# A nanobody interface on a cyanobacterial LytTr DNA-binding region

The surface covered by the nanobody combines one face of a helix with neighbouring strands and short loops, offering a mixture of nonpolar side chains, charged groups and exposed backbone. It belongs to the LytTr DNA-binding region from Cyanophyceae, and the sequence used may represent a single domain.

Target sequence: MAHWIKINYERNEYLVDLDRLSAFACAPNGRITFWLPDSGTPIIINQQSNPDGYYKVLKYIQNLSDYSLTTSWFRIIYDRSEYIVNLNTVSSFCCSLGRLKFWLPDSSIPIILNKNSDPDNYQKLLDYIECQSGHTLSC

Starting nanobody: EVQLVESGGGVVQPGGSLRLSCVASRISSSSPLMAWYRQTPGNQRDWLATIAREGNGIYADSVKGRFTVSRDNAKNTVYLQMNSLRPEDTALYYCRDFFGTYWGQGTLVTVSS

Co-folded model of the target and the binder:
């Protein structure tokens, strides 16, 4: 199913299906960024500038956590931000020397997991890849 | 998941104040958002306030001006300062990593004359 929301951002009215987004990023100051699927345009919101939009997005993310029936959403602290990534939107993974890398589809931001510094997320992502693709990366 | 322990609840008269504490066991110091909720019997949990790792507080309209959220990252602790308490503030209060799934036991606040 879809999850459409309407937000006003920079004097434009956006209608966005949150189920089709690739990722959300939450900065240490609480600012949320997501990227429109078709254009890669970043939408950057906080409580002060977009109170209704900010609340709707936070509620959506919270509901994803409460309904962990889908294993496609992946949480990681990377580069000081919390990323919540829809792995269903990621179509390639690169692995070398204990480094597992993928790119956010709409923004091309690289997420790099190092086996030594984040073994739990590294292993979770490898398990996801094997489950979804039927292939094992040797890294 | 991060375990969270709420404390500081109690019985207070209308107009009184309480400070709630929420202590995280392991991971909350890296979390960008922590949040406070409350729940009355038979109802869903209501969001009250959110605090960013850098200390920015965000409040529901129902508590804005009366409640203040703060955090001490060195102690892995988030606080909810509640002032000008009213009988409708009587509830079980919870804190949570906003992006997590863990709910603690909560701490009970009763506002009664």
């Amino acid at each position: 199913m879809a999850h459409w929301i309407k937000i006003n951002y920079e004097r434009n009215e956006y209608l966005v299906d949150l189920d089709r987004l690739s990722a959300f990023a939450c900065a240490p100051n609480g600012r949320i960024t997501f990227w429109l699927p078709d254009s890669g345009t970043p939408i950057i919101i906080n409580q002060q500038s977009n109170p209704d939009g900010y609340y709707k997005v936070l509620k959506y993310i919270q509901n994803l956590s409460d309904y962990s029936l889908t294993t496609s959403w992946f949480r990681i602290i990377y580069d000081r931000s919390e990323y919540i990534v829809n792995l269903n939107t990621v179509s390639s993974f690169c692995c070398s020397l204990g480094r597992l890398k993928f790119w956010l589809p709409d923004s091309s931001i690289p997420i790099i997991l190092n086996k030594n510094s984040d073994p739990d997320n590294y292993q979770k992502l490898l398990d996801y890849i094997e489950c979804q693709s039927g292939h094992t990366l040797s890294c | 998941e991060v375990q969270l322990v709420e404390s500081g609840g109690g019985v207070v008269q209308p107009g009184g104040s309480l400070r709630l504490s929420c202590v995280a066991s392991r991971i909350s110091s890296s979390s960008p958002l922590m949040a406070w909720y409350r729940q009355t019997p038979g109802n869903q949990r209501d969001w009250l306030a959110t605090i960013a790792r850098e200390g920015n507080g965000i409040y529901a309209d129902s508590v804005k001006g009366r409640f203040t959220v703060s955090r001490d990252n060195a102690k892995n602790t988030v606080y909810l300062q509640m002032n000008s308490l009213r009988p409708e503030d009587t509830a079980l209060y919870y804190c949570r990593d906003f992006f997590g799934t863990y709910w603690g036991q909560g701490t009970l606040v009763t506002v009664s004359s």

All structures and binding effects described here are computed rather than measured. Numbering runs sequentially along each chain and follows no antibody scheme. Each round makes one or more swaps in the baseline, the best design so far, and is judged against it.

The target helix presents Y54, Y55, L58, I61 and Q62. Strands supply C26, A27, R75, E82 and I84, while P28 and N29 lie in a loop.

## CDR1 and CDR2 along the loop, strands and helix

Round 1 makes A52->G in CDR2, where the alanine rests against target N29. The variant's engagement with the target likely fades sharply, and the baseline stands. No reliable bound arrangement emerges. Glycine removes a methyl group and frees the backbone, so it may loosen this part of CDR2.

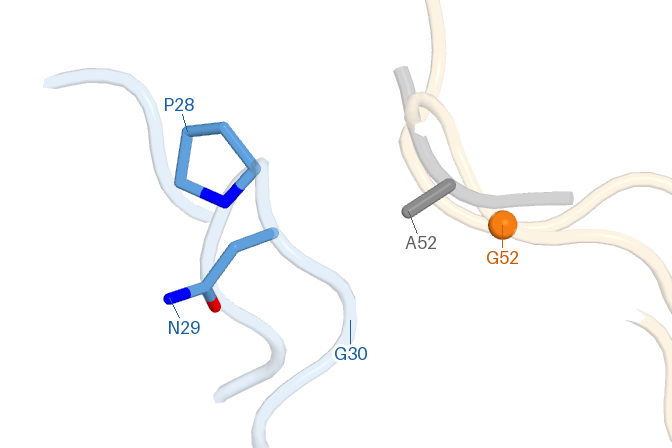
A52->G beside target P28, N29 and G30, with the old side chain in gray, the new one in orange and target residues in blue. Here and below, any dashes link polar atoms that lie close in one sampled model; the text follows the consensus of the predictions, so the two can differ.

Round 2 combines L33->P/I58->M. In CDR1, L33 contacts target C26 and L58, while I58 in CDR2 meets target Q47 and Y54. According to the model, the pair likely diminishes binding greatly, and it is dropped. The nanobody cannot be placed with confidence. Proline might distort CDR1, or flexible methionine might fit less well than isoleucine, but their effects cannot be separated.

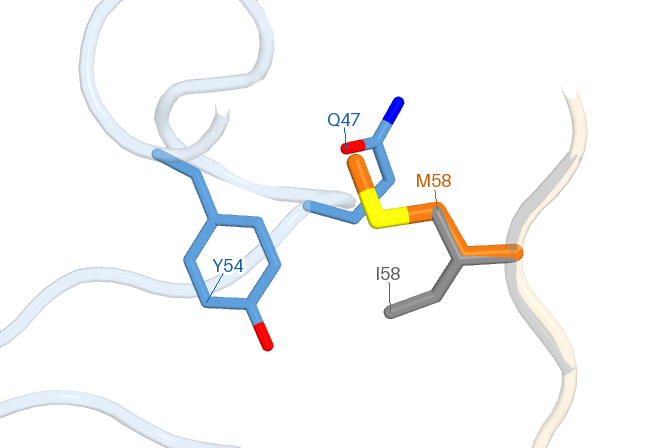
I58->M near target Q47 and Y54, with the variant laid onto the earlier design's pose.

Round 3 makes P32->L in CDR1, replacing a proline that lies against target C26 and E82. The predicted call is enhanced binding, and L32 enters the baseline. The leucine keeps the contact with target E82 and exchanges C26 for I77 and S81. Elsewhere, binder F98 gains a backbone hydrogen bond to target Q62, and binder R53 no longer sits near the like charge of target R80, although binder F99 loses touch with target E82. Longer nonpolar reach and a less constrained backbone may both help.

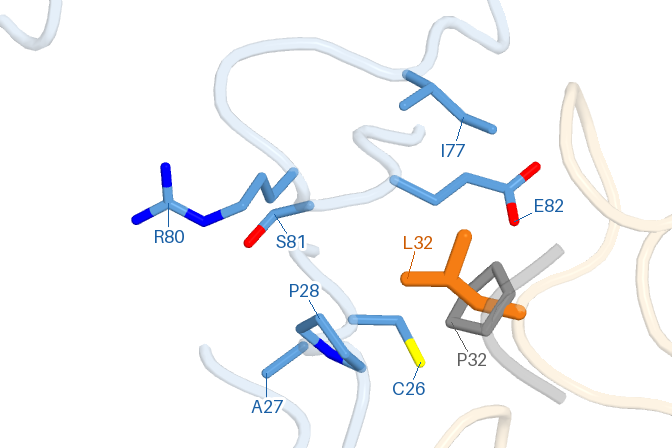
P32->L with target C26, A27, P28, I77, R80, S81 and E82.

Round 4 makes I58->V, shortening the side chain that meets target Q47 and Y54. Engagement likely remains steady, so the baseline keeps isoleucine. Valine still reaches target Q47 but not Y54. Framework W47 picks up target Y55, and binder F99 trades target L58 for E82, changes that may roughly cancel.

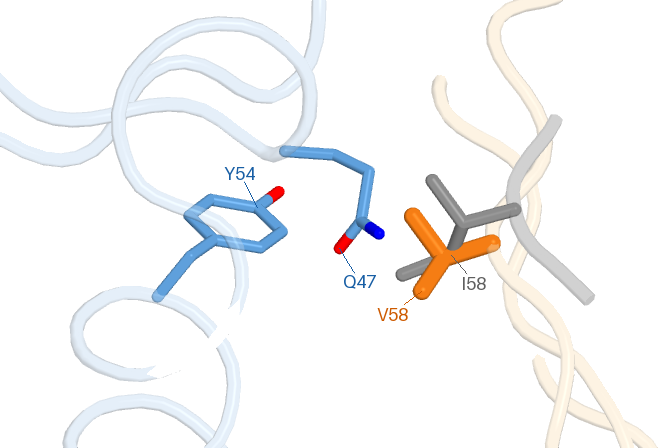
I58->V beside target Q47 and Y54.

Round 5 combines L33->Y/I58->V, replacing the leucine against target C26 and L58 and the isoleucine against target Q47 and Y54. The model indicates that the pair likely enhances binding, and both swaps are carried forward. Y33 lies against target C26 and A27 and forms a hydrogen bond to the A27 backbone, while V58 meets target Q47, Y54 and L58. Binder W47, F98 and F99 gain packing, though binder Y37 loses its hydrogen bond to target Q62. Since valine alone changes little, tyrosine probably drives the gain, at least alongside V58, by joining a broad ring to a hydrogen-bonding group.

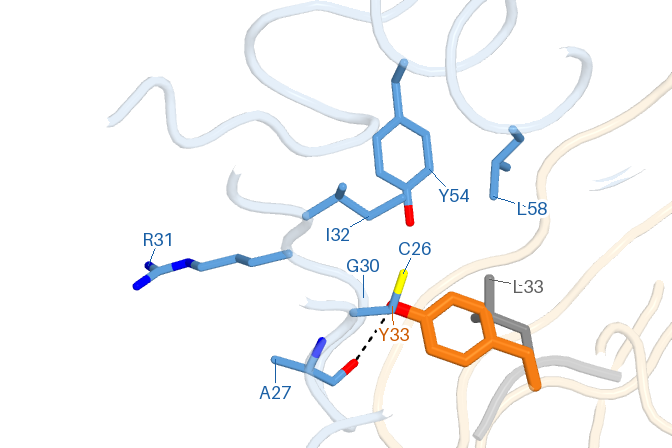
L33->Y with target C26, A27, G30, R31, I32, Y54 and L58.

## The CDR2 rim and CDR3

Round 6 makes N56->D at a CDR2 position that only grazes target Q48. The prediction is essentially unchanged binding, and N56 stays. Aspartate grazes the same residue, suggesting that its charge finds little to attract or repel.

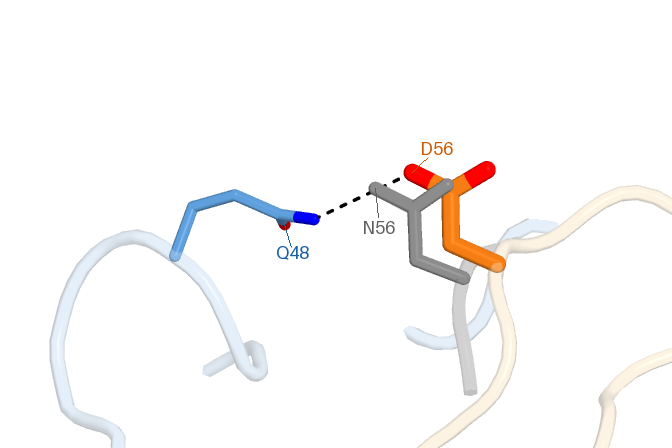
N56->D near target Q48.

Round 7 combines Y59->R/F99->M. Binder Y59 only brushes target Y55, whereas F99 in CDR3 sits among target C26, I61, R75, E82 and I84 and makes a backbone hydrogen bond to R75. Engagement likely fades severely, and neither swap is kept. R59 remains peripheral, while M99 retains packing only with target R75 and E82 and loses the hydrogen bond. Methionine may fill this hollow less well than a flat ring, although the arginine could also contribute.

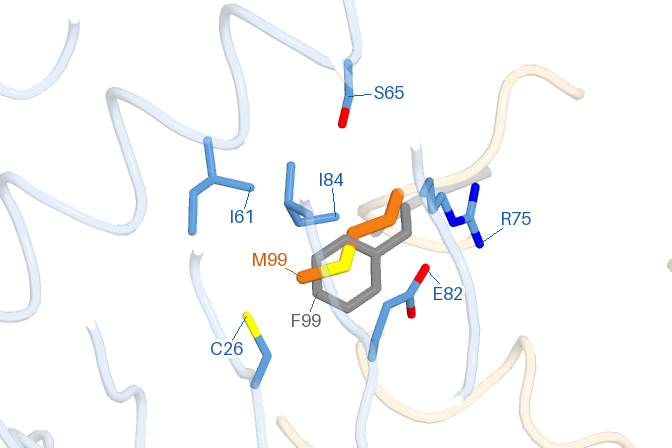
F99->M with target C26, I61, S65, R75, E82 and I84.

Round 8 makes Y59->W, again replacing the tyrosine at the fringe of target Y55. By the model's account, the swap likely has no appreciable effect on binding, and it is not adopted. Tryptophan makes the same marginal contact, so its larger ring apparently adds no useful packing.

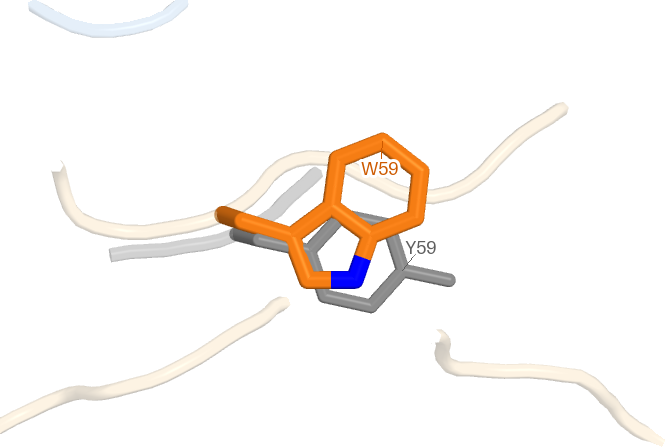
Y59->W, with no target residue close enough to be drawn.

Round 9 combines E54->A/F99->L. Binder E54 rests on target P28 and shares a backbone-to-backbone hydrogen bond with it, while F99 occupies the hollow around target C26, I61 and I84. The predicted call is greatly reduced binding, leaving the baseline in place. A54 keeps the hydrogen bond but not the packing, and L99 contacts only target E82. Binder L32 and R53 also lose interactions with target P28. Both smaller side chains give up contact, so either may account for the decline.

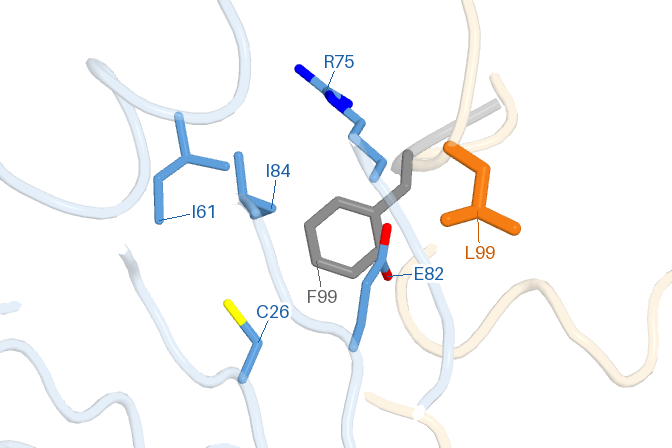
F99->L with target C26, I61, R75, E82 and I84.

## Around the target's P28 loop

Round 10 combines Y33->V/G55->I. Binder Y33 covers target C26 and A27 and bonds to the A27 backbone, while G55 in CDR2 skims target P28 and N29. Engagement likely falls away steeply, and the pair is discarded. There is no dependable pose from which to read contacts. Valine lacks tyrosine's reach and hydroxyl, and isoleucine could crowd the CDR2 turn, but neither explanation is tested alone.

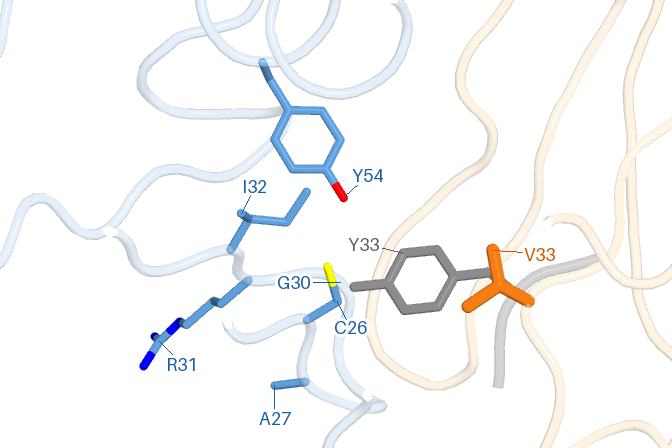
Y33->V near target C26, A27, G30, R31, I32 and Y54, with the variant laid onto the earlier design's pose.

Round 11 combines E54->N/G57->S in CDR2, altering the glutamate on target P28 and a glycine in faint contact with target Q47. The model suggests that the pair likely diminishes binding by a wide margin, so the baseline holds. The bound geometry is too uncertain to explain the loss. The loop may depend on glutamate's length, on glycine's backbone freedom or on both.

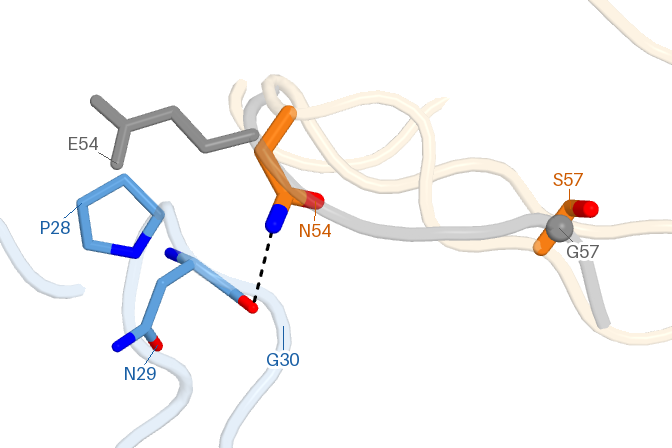
E54->N/G57->S near target P28, N29 and G30.

Round 12 combines G55->A/Y59->I. The glycine lightly touches target P28 and N29, and the tyrosine brushes target Y55. Here the prediction is enhanced binding, and both swaps join the baseline. A55 skims target P28, N29 and G30, and I59 remains marginal to target Y55. The firmer gains lie elsewhere: binder W47 reaches target L58, binder V58 meets target Y55, and framework D61 forms a backbone hydrogen bond to that same tyrosine. The pair may act indirectly by settling the nanobody against the helix, with neither swap individually responsible as far as this round can show.

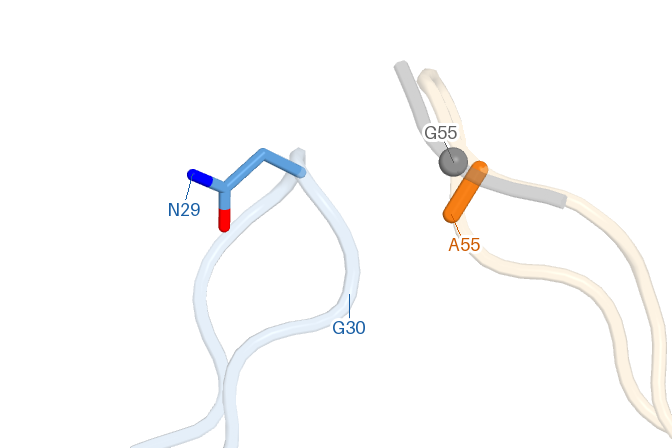
G55->A beside target N29 and G30.

Round 13 combines L32->V/E54->I. Binder L32 now rests against target S81 and E82, and binder E54 against target P28. Engagement likely fades, and the swaps are set aside. V32 meets target P28 and E82 but not S81, while I54 preserves the backbone hydrogen bond without the packing. Binder D97 also approaches the like charge of target E82. These side chains branch close to the backbone and may lack the reach of those they replace.

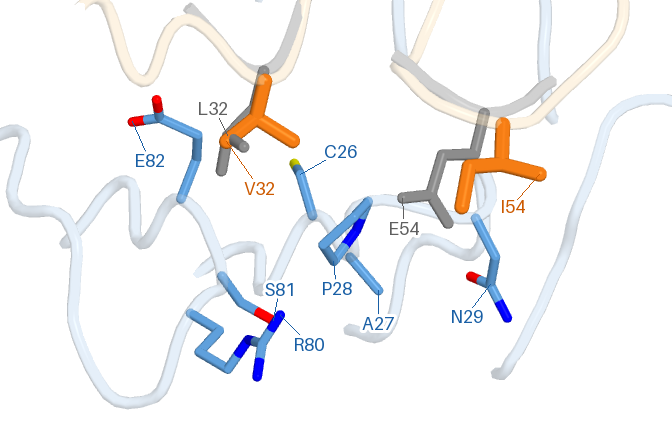
L32->V/E54->I with target C26, A27, P28, N29, R80, S81 and E82.

## The helix face and the adjoining hollow

Round 14 combines S29->F/I59->Y. S29 in CDR1 has no consistent target contact, and I59 only grazes target Y55. In the model, the pair likely diminishes binding, and it is not retained. F29 finds no stable partner and Y59 stays peripheral, yet binder W47 and T50 lose target L58, and binder V58 loses target Y55. This partial reversal of round 12 suggests that I59 supports packing on the helix, although an effect of F29 cannot be excluded.

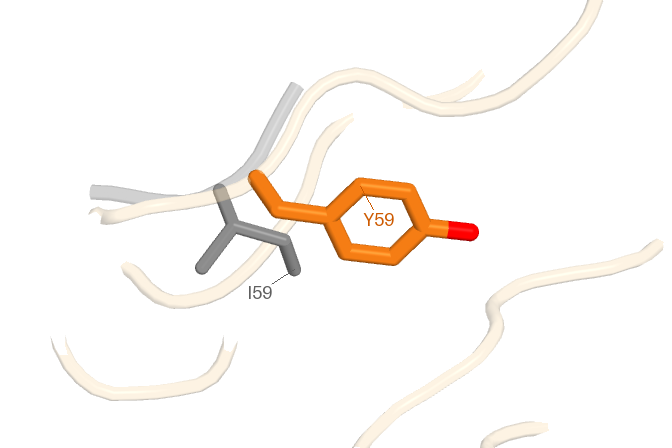
I59->Y, with no target residue near enough to be drawn.

Round 15 combines A55->E/F99->L, changing the alanine that skims target P28, N29 and G30 and the phenylalanine in the hollow. The predicted call is much weaker binding, so the baseline is unchanged. E55 makes no lasting contact. L99 keeps target C26, E82 and I84 and the backbone hydrogen bond to R75, but loses packing with I61 and R75. Binder D97 again nears target E82. Leucine seems an incomplete substitute for the ring, though the added glutamate may carry its own cost.

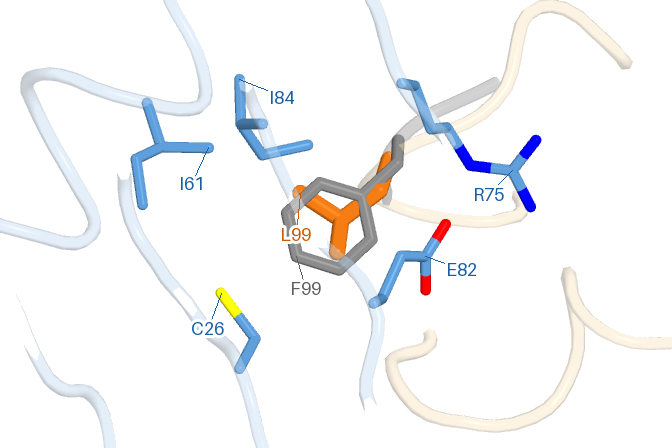
F99->L among target C26, I61, R75, E82 and I84.

Round 16 combines V58->I/D97->S. Binder V58 lies on target Y54, Y55 and L58, and D97 in CDR3 forms a salt bridge with target R75. Engagement likely weakens greatly, and neither swap is kept. I58 touches the same helix residues, but S97 has no steady partner. Binder W47 and T50 lose target L58, and binder D61 loses its hydrogen bond, despite new packing by binder L32 and Y37. The missing salt bridge is a plausible cause, since isoleucine and valine perform alike in round 4, but the larger residue may fit the present baseline differently.

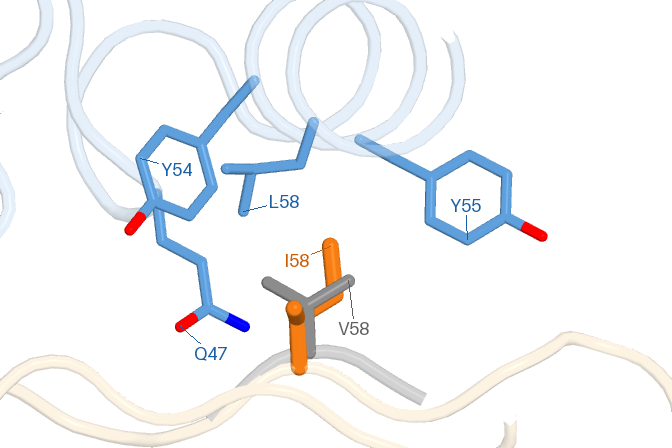
V58->I with target Q47, Y54, Y55 and L58.

## The interface as a whole

The best design is that of round 12, carrying P32->L/L33->Y/G55->A/I58->V/Y59->I. Its predicted binding is far better than that of the starting nanobody, and its interface is modelled with confidence.

Final sequence: EVQLVESGGGVVQPGGSLRLSCVASRISSSSLYMAWYRQTPGNQRDWLATIAREANGVIADSVKGRFTVSRDNAKNTVYLQMNSLRPEDTALYYCRDFFGTYWGQGTLVTVSS

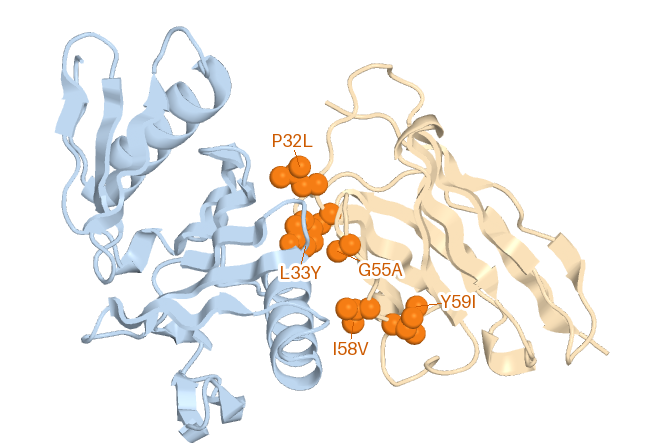
The final complex, with the target in pale blue, the binder in pale orange and side chains that differ from the start as orange spheres.

On the target's strands, the predictions favor a nonpolar side chain with leucine's reach at binder position 32 and a tyrosine at 33 that can both pack and bond to the target A27 backbone. In CDR3, they favor phenylalanine at 99 to fill the hollow around target C26, I61 and I84, and an acidic residue at 97 opposite target R75, although both preferences rest on paired swaps.

The target helix is covered by the largely nonpolar surfaces of binder W47, T50, V58 and F98, with a backbone hydrogen bond from binder D61 and possible indirect help from I59. Beside target P28, the predictions favor glutamate at binder position 54 and small residues at 52, 55 and 57, with alanine clearly preferred to glycine at 52.

The modelled results argue against combinations that remove the ring at 33 or 99, break the salt bridge, or bring bulk or charge to position 55. They show little to gain from a negative charge at 56 or a larger ring at 59.